# Antibody mutations against a metal-sulfur cluster biosynthetic enzyme

The target is a metal-sulfur cluster biosynthetic enzyme: MITKEDVLKAIEDVKHPAIDLSLVELGIVKTVEVENNKVKIIFAFPFPNIPIADMLINSIKQPIIGLGAEYEDSIVMMTEEEKQRFLMLEQSAWKGM

The starting antibody Fv, numbered sequentially along each chain: VH: EVKLVESEGGLVQPGSSMKFSCTASGFIFELYAMAWVRQVPGKGLEWVANIRYDESKKDYLDSLKSRFIISRDNAKNILYLQMSSLKSEDTATYYCARLNIFIGMNYWGQGTTLTVSS VL: DIVMTQSQKFMSTSVGDRVSVTCKASQNVYFMLAWYQQKPGQSPKALIYSANIRYSGVPDRFTGSGSGTDFTLTINNVQSEDLAYFCQQNFSKPLTFGGGTKLEIK

Modelled complex:
């Protein structure tokens, strides 16, 4: 039986290539839900139309499928509060800062 | 509407100091990184410095870091560039810009010109 | 430092033409490439971010493409103004610009 802890451990080190923080820490991975062997991920992005989003999503999906989980996801926009937190975090770890 | 307005430029002698300000409106200034970019007349754009929303990180073009200081006053929504020991090579139009990793420099001021001449 | 090269400093063209402005990064910057337009005597204007996404209000005659190290800005229906185009990487500091490409309208 796959646990939420198993899933979080599988994805905890997945990062954006230019940011030295995980997608979980940044809030791009917003929620992780595990029920039986089904894993549902909600992704949140601060802006629409991010071309690298497919790469980021796949970098989360592949480790989860590797656990033998049934996988689904969805994408939402960050709330204003989530976006504010994201801006503070990315500015601490972005290679361009 | 997002607006960035640089202070007036000037003509100074080599070895002088100068401070530019950039007044921001139309967005929550204290959440955003900011940058200075300069352009020598007839030439391309050169990144000068950027600053984290809370000043905890400041980065400079290596050749300028001993002479230029970027700072900000979040209570007044003002970005600063303090320039010392000015050289003729520092003659340029200076722009402030809002900076974000995903969006880049989406808003620029109108620019302010520094002339360093004997 | 990541060097951004725009090998074409000047390009001759005519109103209504289609032109392609190229930009090459010295190392992989993924999609983290922006394009700016500059009119004489004005500040740069943001055109494209993330290699291929237009900023709000930018006409769809401007198209960005490429990733990694090779990027192109395609301009359809060139207008009757002296304009310069600059690329910039925002992958890592320093956030370097290309040298610029100026369109010469004939």
């Amino acid at each position: 039986m796959i646990t939420k802890e198993d899933v979080l451990k599988a994805i905890e080190d997945v990062k954006h290539p230019a940011i030295d923080l995980s997608l979980v820490e940044l809030g791009i991975v917003k929620t992780v839900e595990v029920e039986n062997n089904k894993v549902k991920i909600i992704f949140a992005f601060p802006f629409p139309n991010i071309p690298i989003a497919d790469m980021l999503i796949n970098s989360i999906k592949q480790p989860i499928i590797g656990l033998g989980a049934e996988y689904e996801d969805s994408i939402v926009m960050m709330t204003e509060e989530e976006k504010q937190r994201f801006l503070m975090l990315e500015q601490s770890a972005w290679k361009g800062m | 509407e997002v607006k960035l307005v640089e202070s007036e430029g000037g003509l100074v002698q080599p070895g002088s100091s100068m401070k530019f300000s950039c007044t921001a409106s139309g967005f929550i200034f204290e959440l955003y990184a900011m940058a200075w970019v300069r352009q020598v007349p007839g030439k391309g754009l050169e990144w000068v410095a950027n600053i984290r929303y809370d000043e905890s990180k400041k980065d400079y073009l290596d050749s300028l870091k001993s002479r230029f200081i970027i700072s900000r006053d979040n209570a007044k929504n003002i970005l600063y560039l303090q320039m010392s020991s000015l050289k003729s090579e520092d003659t340029a139009t200076y722009y402030c810009a809002r900076l974000n990793i995903f969006i880049g420099m989406n808003y620029w001021g109108q620019g302010t010109t520094l002339t360093v001449s004997s | 430092d990541i060097v951004m090269t725009q090998s074409q400093k000047f390009m001759s063209t005519s109103v209504g033409d289609r032109v392609s402005v190229t930009c090459k990064a010295s190392q992989n910057v993924y999609f983290m490439l922006a394009w700016y337009q500059q009119k004489p005597g004005q500040s740069p204007k943001a055109l494209i971010y993330s290699a291929n996404i237009r900023y709000s209000g930018v006409p769809d005659r401007f198209t960005g493409s490429g990733s990694g190290t090779d990027f192109t800005l395609t301009i359809n229906n060139v207008q009757s103004e002296d304009l310069a185009y600059f690329c910039q990487q925002n992958f890592s500091k320093p956030l370097t610009f290309g040298g610029g490409t100026k369109l010469e309208i004939k």

All structures and binding outcomes here are computational estimates, and none has been measured.

## Heavy R52F/K57L

Basically, heavy R52F/K57L pushes predicted binding sharply downward. In the parent, these CDR-H2 residues hydrogen-bond to the target backbone, Arg52 at Met88 and Lys57 at Met97. Phenylalanine and leucine side chains cannot donate such bonds, which may explain the loss. However, the design cannot be placed reliably on the target, and neither mutation is tested alone. The starting design remains the parent.

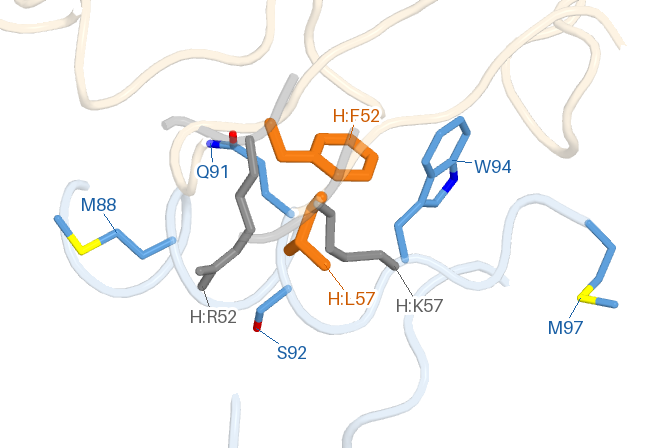
Heavy R52F/K57L, with old side chains in gray, new ones in orange, and target Met88, Gln91, Ser92, Trp94 and Met97 in blue. In every panel, a dashed line is a polar contact in that particular model; the text follows the consensus of the predictions, so the two can differ.

## Heavy L31N and light I53A

Heavy L31N with light I53A is likely an improvement. In CDR-H1, Asn31 keeps the backbone hydrogen bond to target Gln91 but gives up leucine's contact with Gln84. In CDR-L2, Ala53 still meets target Pro51 but no longer Asn49. Elsewhere, the backbone of heavy Ile101 gains a bond to target Glu90, which may offset the lost packing. Neither mutation can be credited alone, and both carry forward.

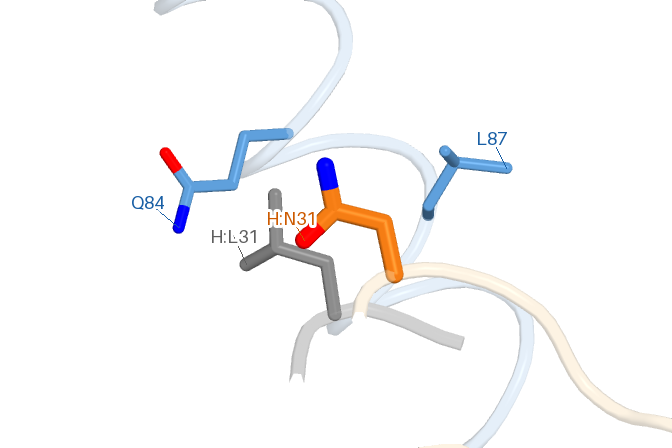
Heavy L31N beside target Gln84 and Leu87.

## Heavy N31V

In silico, heavy N31V should raise affinity for the target. Valine retains the backbone bond to target Gln91, restores contact with Gln84 and also reaches Met88, which neither leucine nor asparagine does. A compact, branched hydrophobic side chain seems to fit this face of the target helix. Although heavy Ile101 loses its bond to target Glu90, this design becomes the parent.

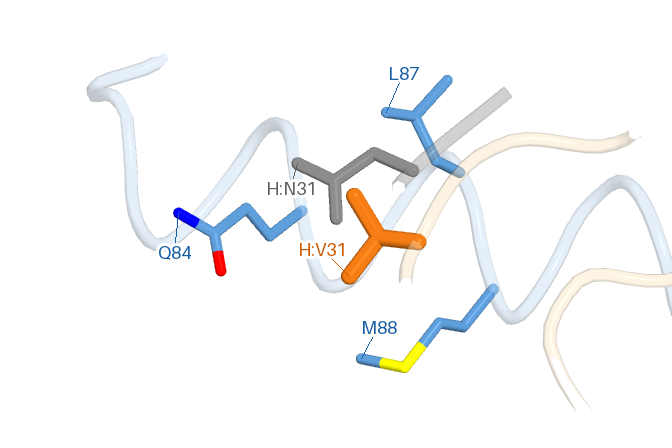
Heavy N31V with target Gln84, Leu87 and Met88.

## Light Y30K

Light Y30K pushes modelled binding downward. The CDR-L1 tyrosine rests against target Pro17, whereas lysine only grazes it. Aromatic rings often stack well on proline, and a flexible, charged chain is probably a poor substitute. Other contacts also disappear, including that of heavy Phe102 with target Pro46. The parent keeps light Tyr30.

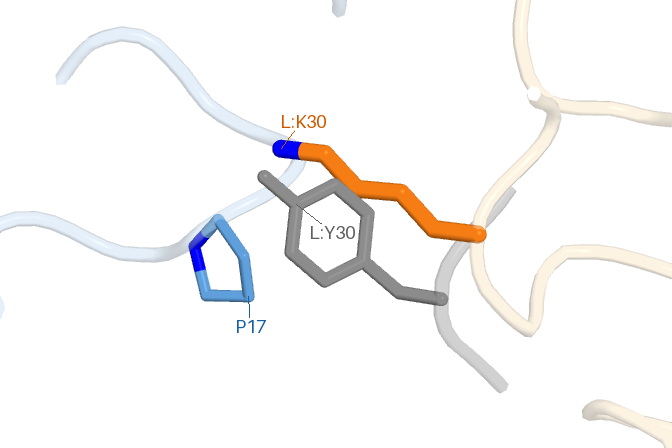
Light Y30K beside target Pro17.

## Heavy N100I

Heavy N100I is likely a gain. In CDR-H3, Asn100 touches target Phe47 and hydrogen-bonds to Glu90. Isoleucine drops that bond and lies against both Phe47 and Leu87, a patch that plausibly prefers a nonpolar partner. The antibody shifts, and target Glu90 finds a partner in the backbone of heavy Ile101, while heavy Phe102 reaches target Ile19 and Leu23. The mutation carries forward.

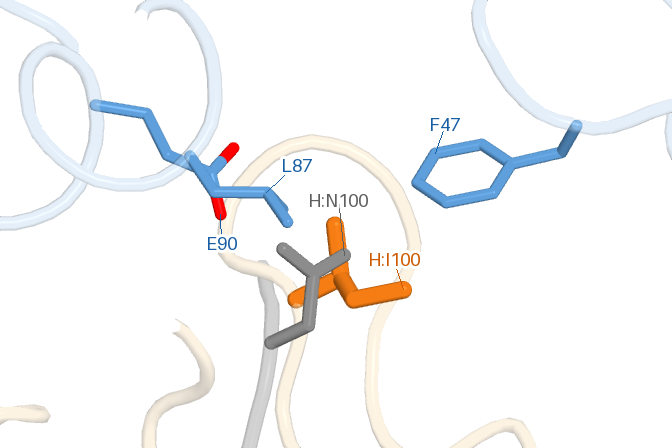
Heavy N100I with target Phe47, Leu87 and Glu90.

## Heavy I101F/F102L and light F91S/K93R

In silico, heavy I101F/F102L with light F91S/K93R should raise affinity. Both CDR-H3 positions keep their backbone bonds to target Glu90. Heavy Phe101 lies against target Glu90 and Trp94 as isoleucine does, but exchanges Ile19 for Gln91. Heavy Leu102 meets target Trp94, leaving phenylalanine's broad patch around His16, Ile19 and Phe86.

In CDR-L3, Ser91 trades packing on target Pro17 and Ala18 for a backbone-to-backbone bond with Met97. Light Arg93 loses lysine's contact with target Gly96 and finds no lasting replacement. The antibody moves again, bringing light Tyr30 to target Met97, light Phe31 to Ile52 and light Met32 to Trp94. The benefit may come from this overall rearrangement, and no single mutation can claim it. All four enter the parent.

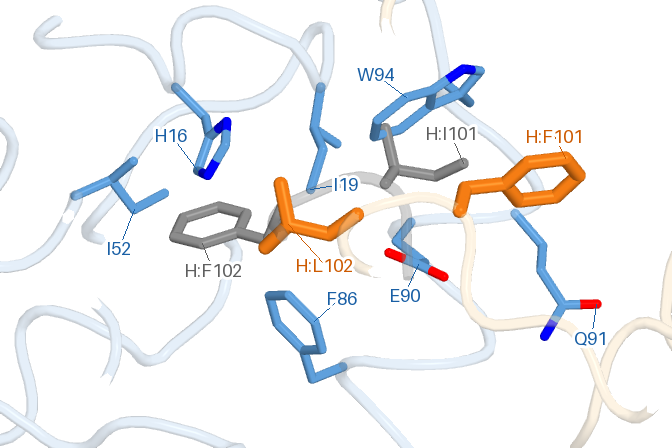
Heavy I101F/F102L with target His16, Ile19, Phe86, Glu90, Gln91 and Trp94.

## Heavy Y53E

Basically, heavy Y53E pushes predicted binding far downward. In CDR-H2, Tyr53 covers target Met88 and Gln91, and its backbone bonds to Gln91. Glutamate preserves the Gln91 interactions but loses Met88. Replacing a broad ring with a charge beside that hydrophobic residue is a plausible cause. The parent is unchanged.

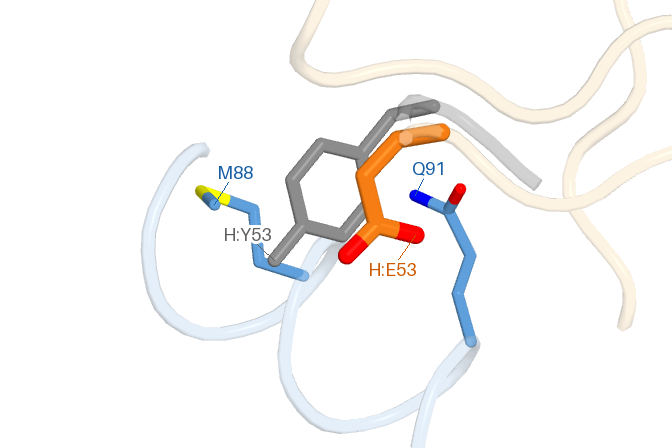
Heavy Y53E beside target Met88 and Gln91.

## Light F31W

Light F31W is likely a wash. The CDR-L1 phenylalanine touches target Ile52 and Met97, while tryptophan keeps Ile52 and swaps Met97 for Pro17 and Ala18. Target Met97 also loses light Tyr30 and Met32 but gains heavy Lys57 and Phe101. The larger ring appears to redistribute contacts without net benefit, and light Phe31 stays.

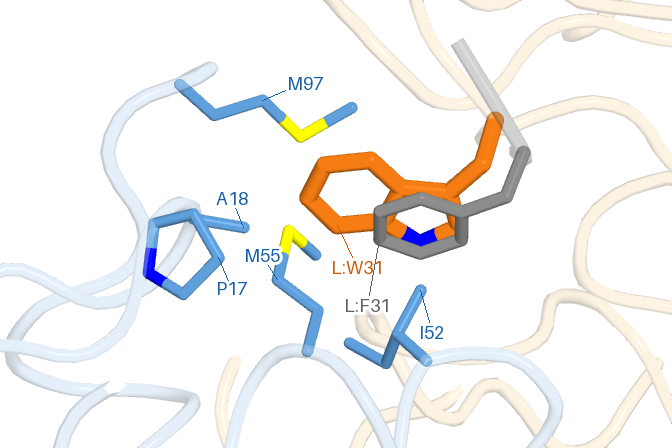
Light F31W with target Pro17, Ala18, Ile52, Met55 and Met97.

## Heavy L102I

In silico, heavy L102I should not appreciably alter affinity. Isoleucine leans on target Ile19 and Phe86 instead of Trp94, and the backbone bond to Glu90 survives. One hydrophobic setting seems about as good as the other for a side chain of this size. The parent keeps heavy Leu102.

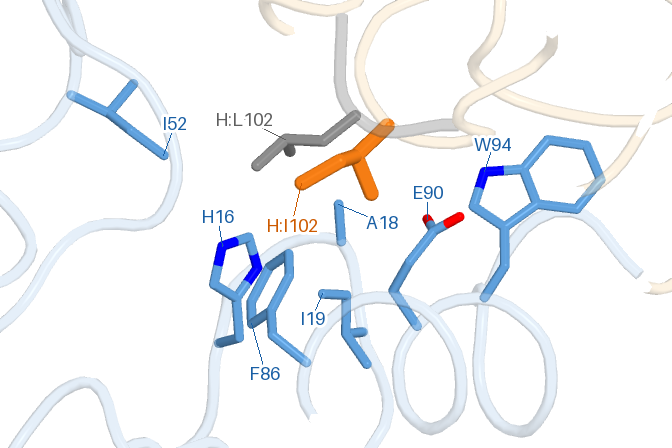
Heavy L102I with target Ile19, Phe86, Glu90 and Trp94.

## Heavy F101E

Heavy F101E moves computed binding essentially nowhere. Glutamate retains the backbone bond to target Glu90 and the packing against Glu90 and Trp94. It loses the ring's contact with Gln91 but adds a hydrogen bond to Trp94, which may compensate. An aromatic side chain appears dispensable here, though heavy Phe101 remains in the parent.

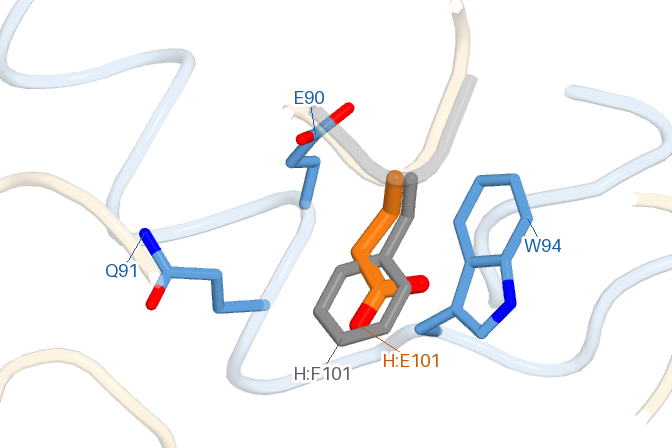
Heavy F101E with target Glu90, Gln91 and Trp94.

## Light S91P

Light S91P is likely neutral. Serine's backbone bond to target Met97 gives way to proline packing against the same residue. Proline has no backbone NH and restricts loop shape, but its nonpolar ring may repay the missing bond. Light Ser91 is retained.

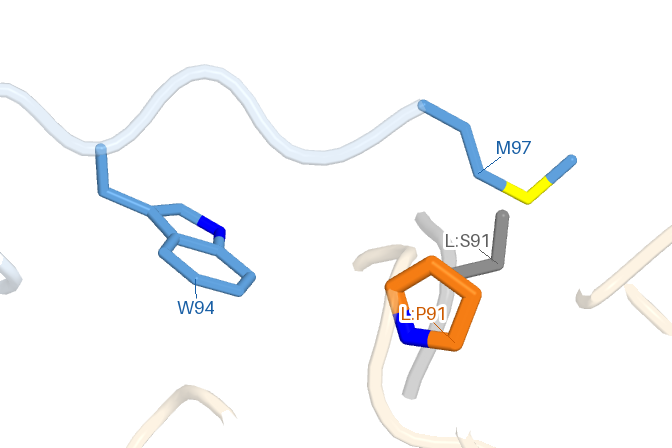
Light S91P beside target Trp94 and Met97.

## Heavy Y32D/F101Y/L102A and light A53S

In silico, heavy Y32D/F101Y/L102A with light A53S should lower affinity greatly. In the parent, heavy Tyr32 meets target Leu87, heavy Phe101 and Leu102 engage Glu90 and Trp94, and light Ala53 touches Asn49. No dependable arrangement emerges for the new complex, so its contacts are unknown. A charge beside target Leu87 and less bulk at heavy 102 are reasonable suspects, but neither is isolated. None of these mutations is kept.

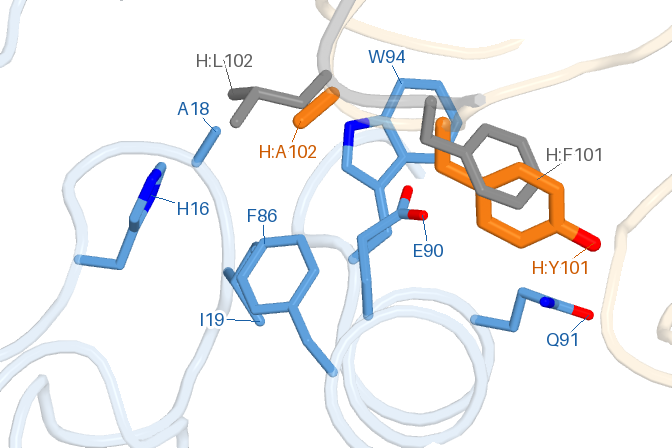
Heavy F101Y/L102A with target Ile19, Phe86, Glu90, Gln91 and Trp94.

## Heavy Y53M

Heavy Y53M pushes expected binding steeply downward. Like tyrosine, methionine touches target Met88 and Gln91 and keeps the backbone bond to Gln91, so its own contacts do not explain the result. Nearby, heavy Val31 loses target Met88, and heavy Ala33 loses its bond to Gln91. Taken with Y53E, this suggests that tyrosine's shape matters and that hydrophobic contact alone is insufficient. Heavy Tyr53 stays.

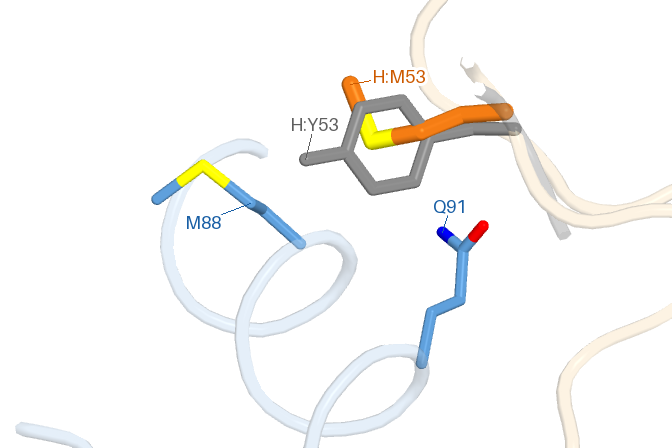
Heavy Y53M beside target Met88 and Gln91.

## Heavy I103L and light Y49L/A53H/S91W

Heavy I103L with light Y49L/A53H/S91W is likely a setback. Heavy Leu103 preserves isoleucine's contact with target Phe47. Light Tyr49, a framework residue, also meets Phe47 and bonds to the Pro48 backbone, and leucine there sustains neither interaction. Light His53 adds target Pro51 and a bond to the Asn49 backbone. Light Trp91 exchanges the Met97 backbone bond for one to target Trp94, and spreads over Ala18, Trp94, Lys95 and Gly96. Losing light Tyr49 may outweigh these additions, though the effects cannot be separated. The parent stands.

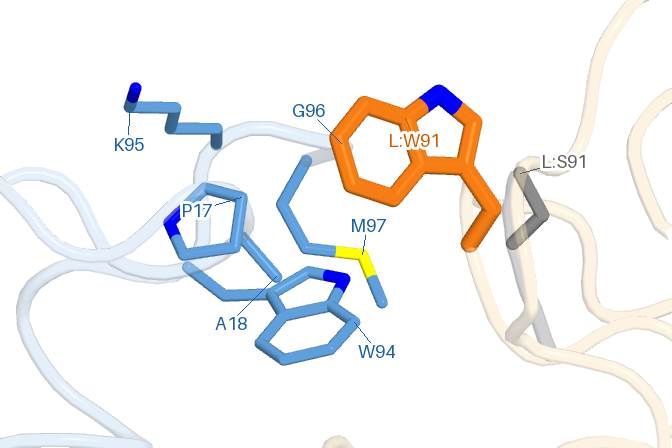
Light S91W with target Ala18, Trp94, Lys95, Gly96 and Met97.

## Heavy L102N and light F31G

In silico, heavy L102N with light F31G should lower affinity severely. Heavy Asn102 keeps the backbone bond to target Glu90 and adds a side-chain bond to it, but leaves Trp94. Light Gly31 loses the ring's hold on target Ile52 and Met97, and light Tyr30 and Met32 also release Met97. The added polar bond probably cannot make up for so much lost hydrophobic packing, although each mutation's share is unknown. Neither carries forward.

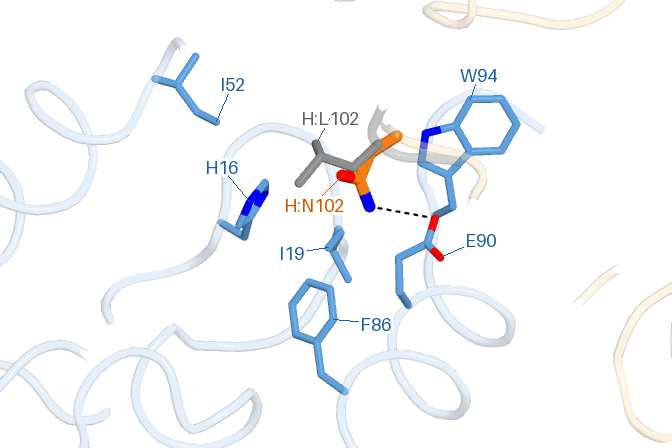
Heavy L102N with target Ile19, Ile52, Phe86, Glu90 and Trp94.

## Heavy L31V/N100I/I101F/F102L and light I53A/F91S/K93R

The best design carries these seven mutations and is predicted to bind far better than the start, with a confidently modelled interface.

Its sequence: VH: EVKLVESEGGLVQPGSSMKFSCTASGFIFEVYAMAWVRQVPGKGLEWVANIRYDESKKDYLDSLKSRFIISRDNAKNILYLQMSSLKSEDTATYYCARLIFLIGMNYWGQGTTLTVSS VL: DIVMTQSQKFMSTSVGDRVSVTCKASQNVYFMLAWYQQKPGQSPKALIYSANARYSGVPDRFTGSGSGTDFTLTINNVQSEDLAYFCQQNSSRPLTFGGGTKLEIK

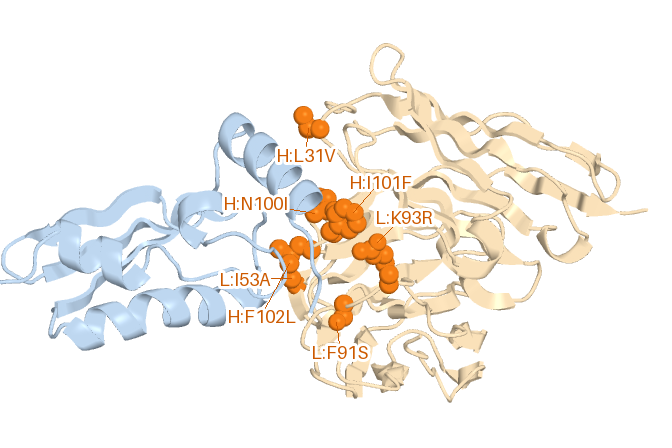
The whole final complex, with the target in pale blue, the antibody in pale orange and side chains that differ from the start as orange spheres.

## What the predictions favor

The predictions favor a heavy chain that combines nonpolar packing with backbone hydrogen bonds along the target helix from Gln84 to Gln91. That means a compact valine at heavy 31, tyrosine at heavy 53 over target Met88, and isoleucine at heavy 100 against target Phe47 and Leu87. The backbones of heavy 31, 33 and 53 hold target Gln91, while those of heavy 101 and 102 hold Glu90.

There is more latitude near target Trp94 and Met97. Heavy 101 accepts phenylalanine or glutamate, heavy 102 leucine or isoleucine, light 31 phenylalanine or tryptophan, and light 91 serine or proline.

The clearest things to avoid are replacing heavy Tyr53 and, at least where it faces target Pro17, putting lysine in place of light Tyr30. With less certainty, because the mutations come in groups, the predictions also favor keeping the donors heavy Arg52 and Lys57, the rings of heavy Tyr32 and light Tyr49, and hydrophobic bulk at heavy 102 and light 31.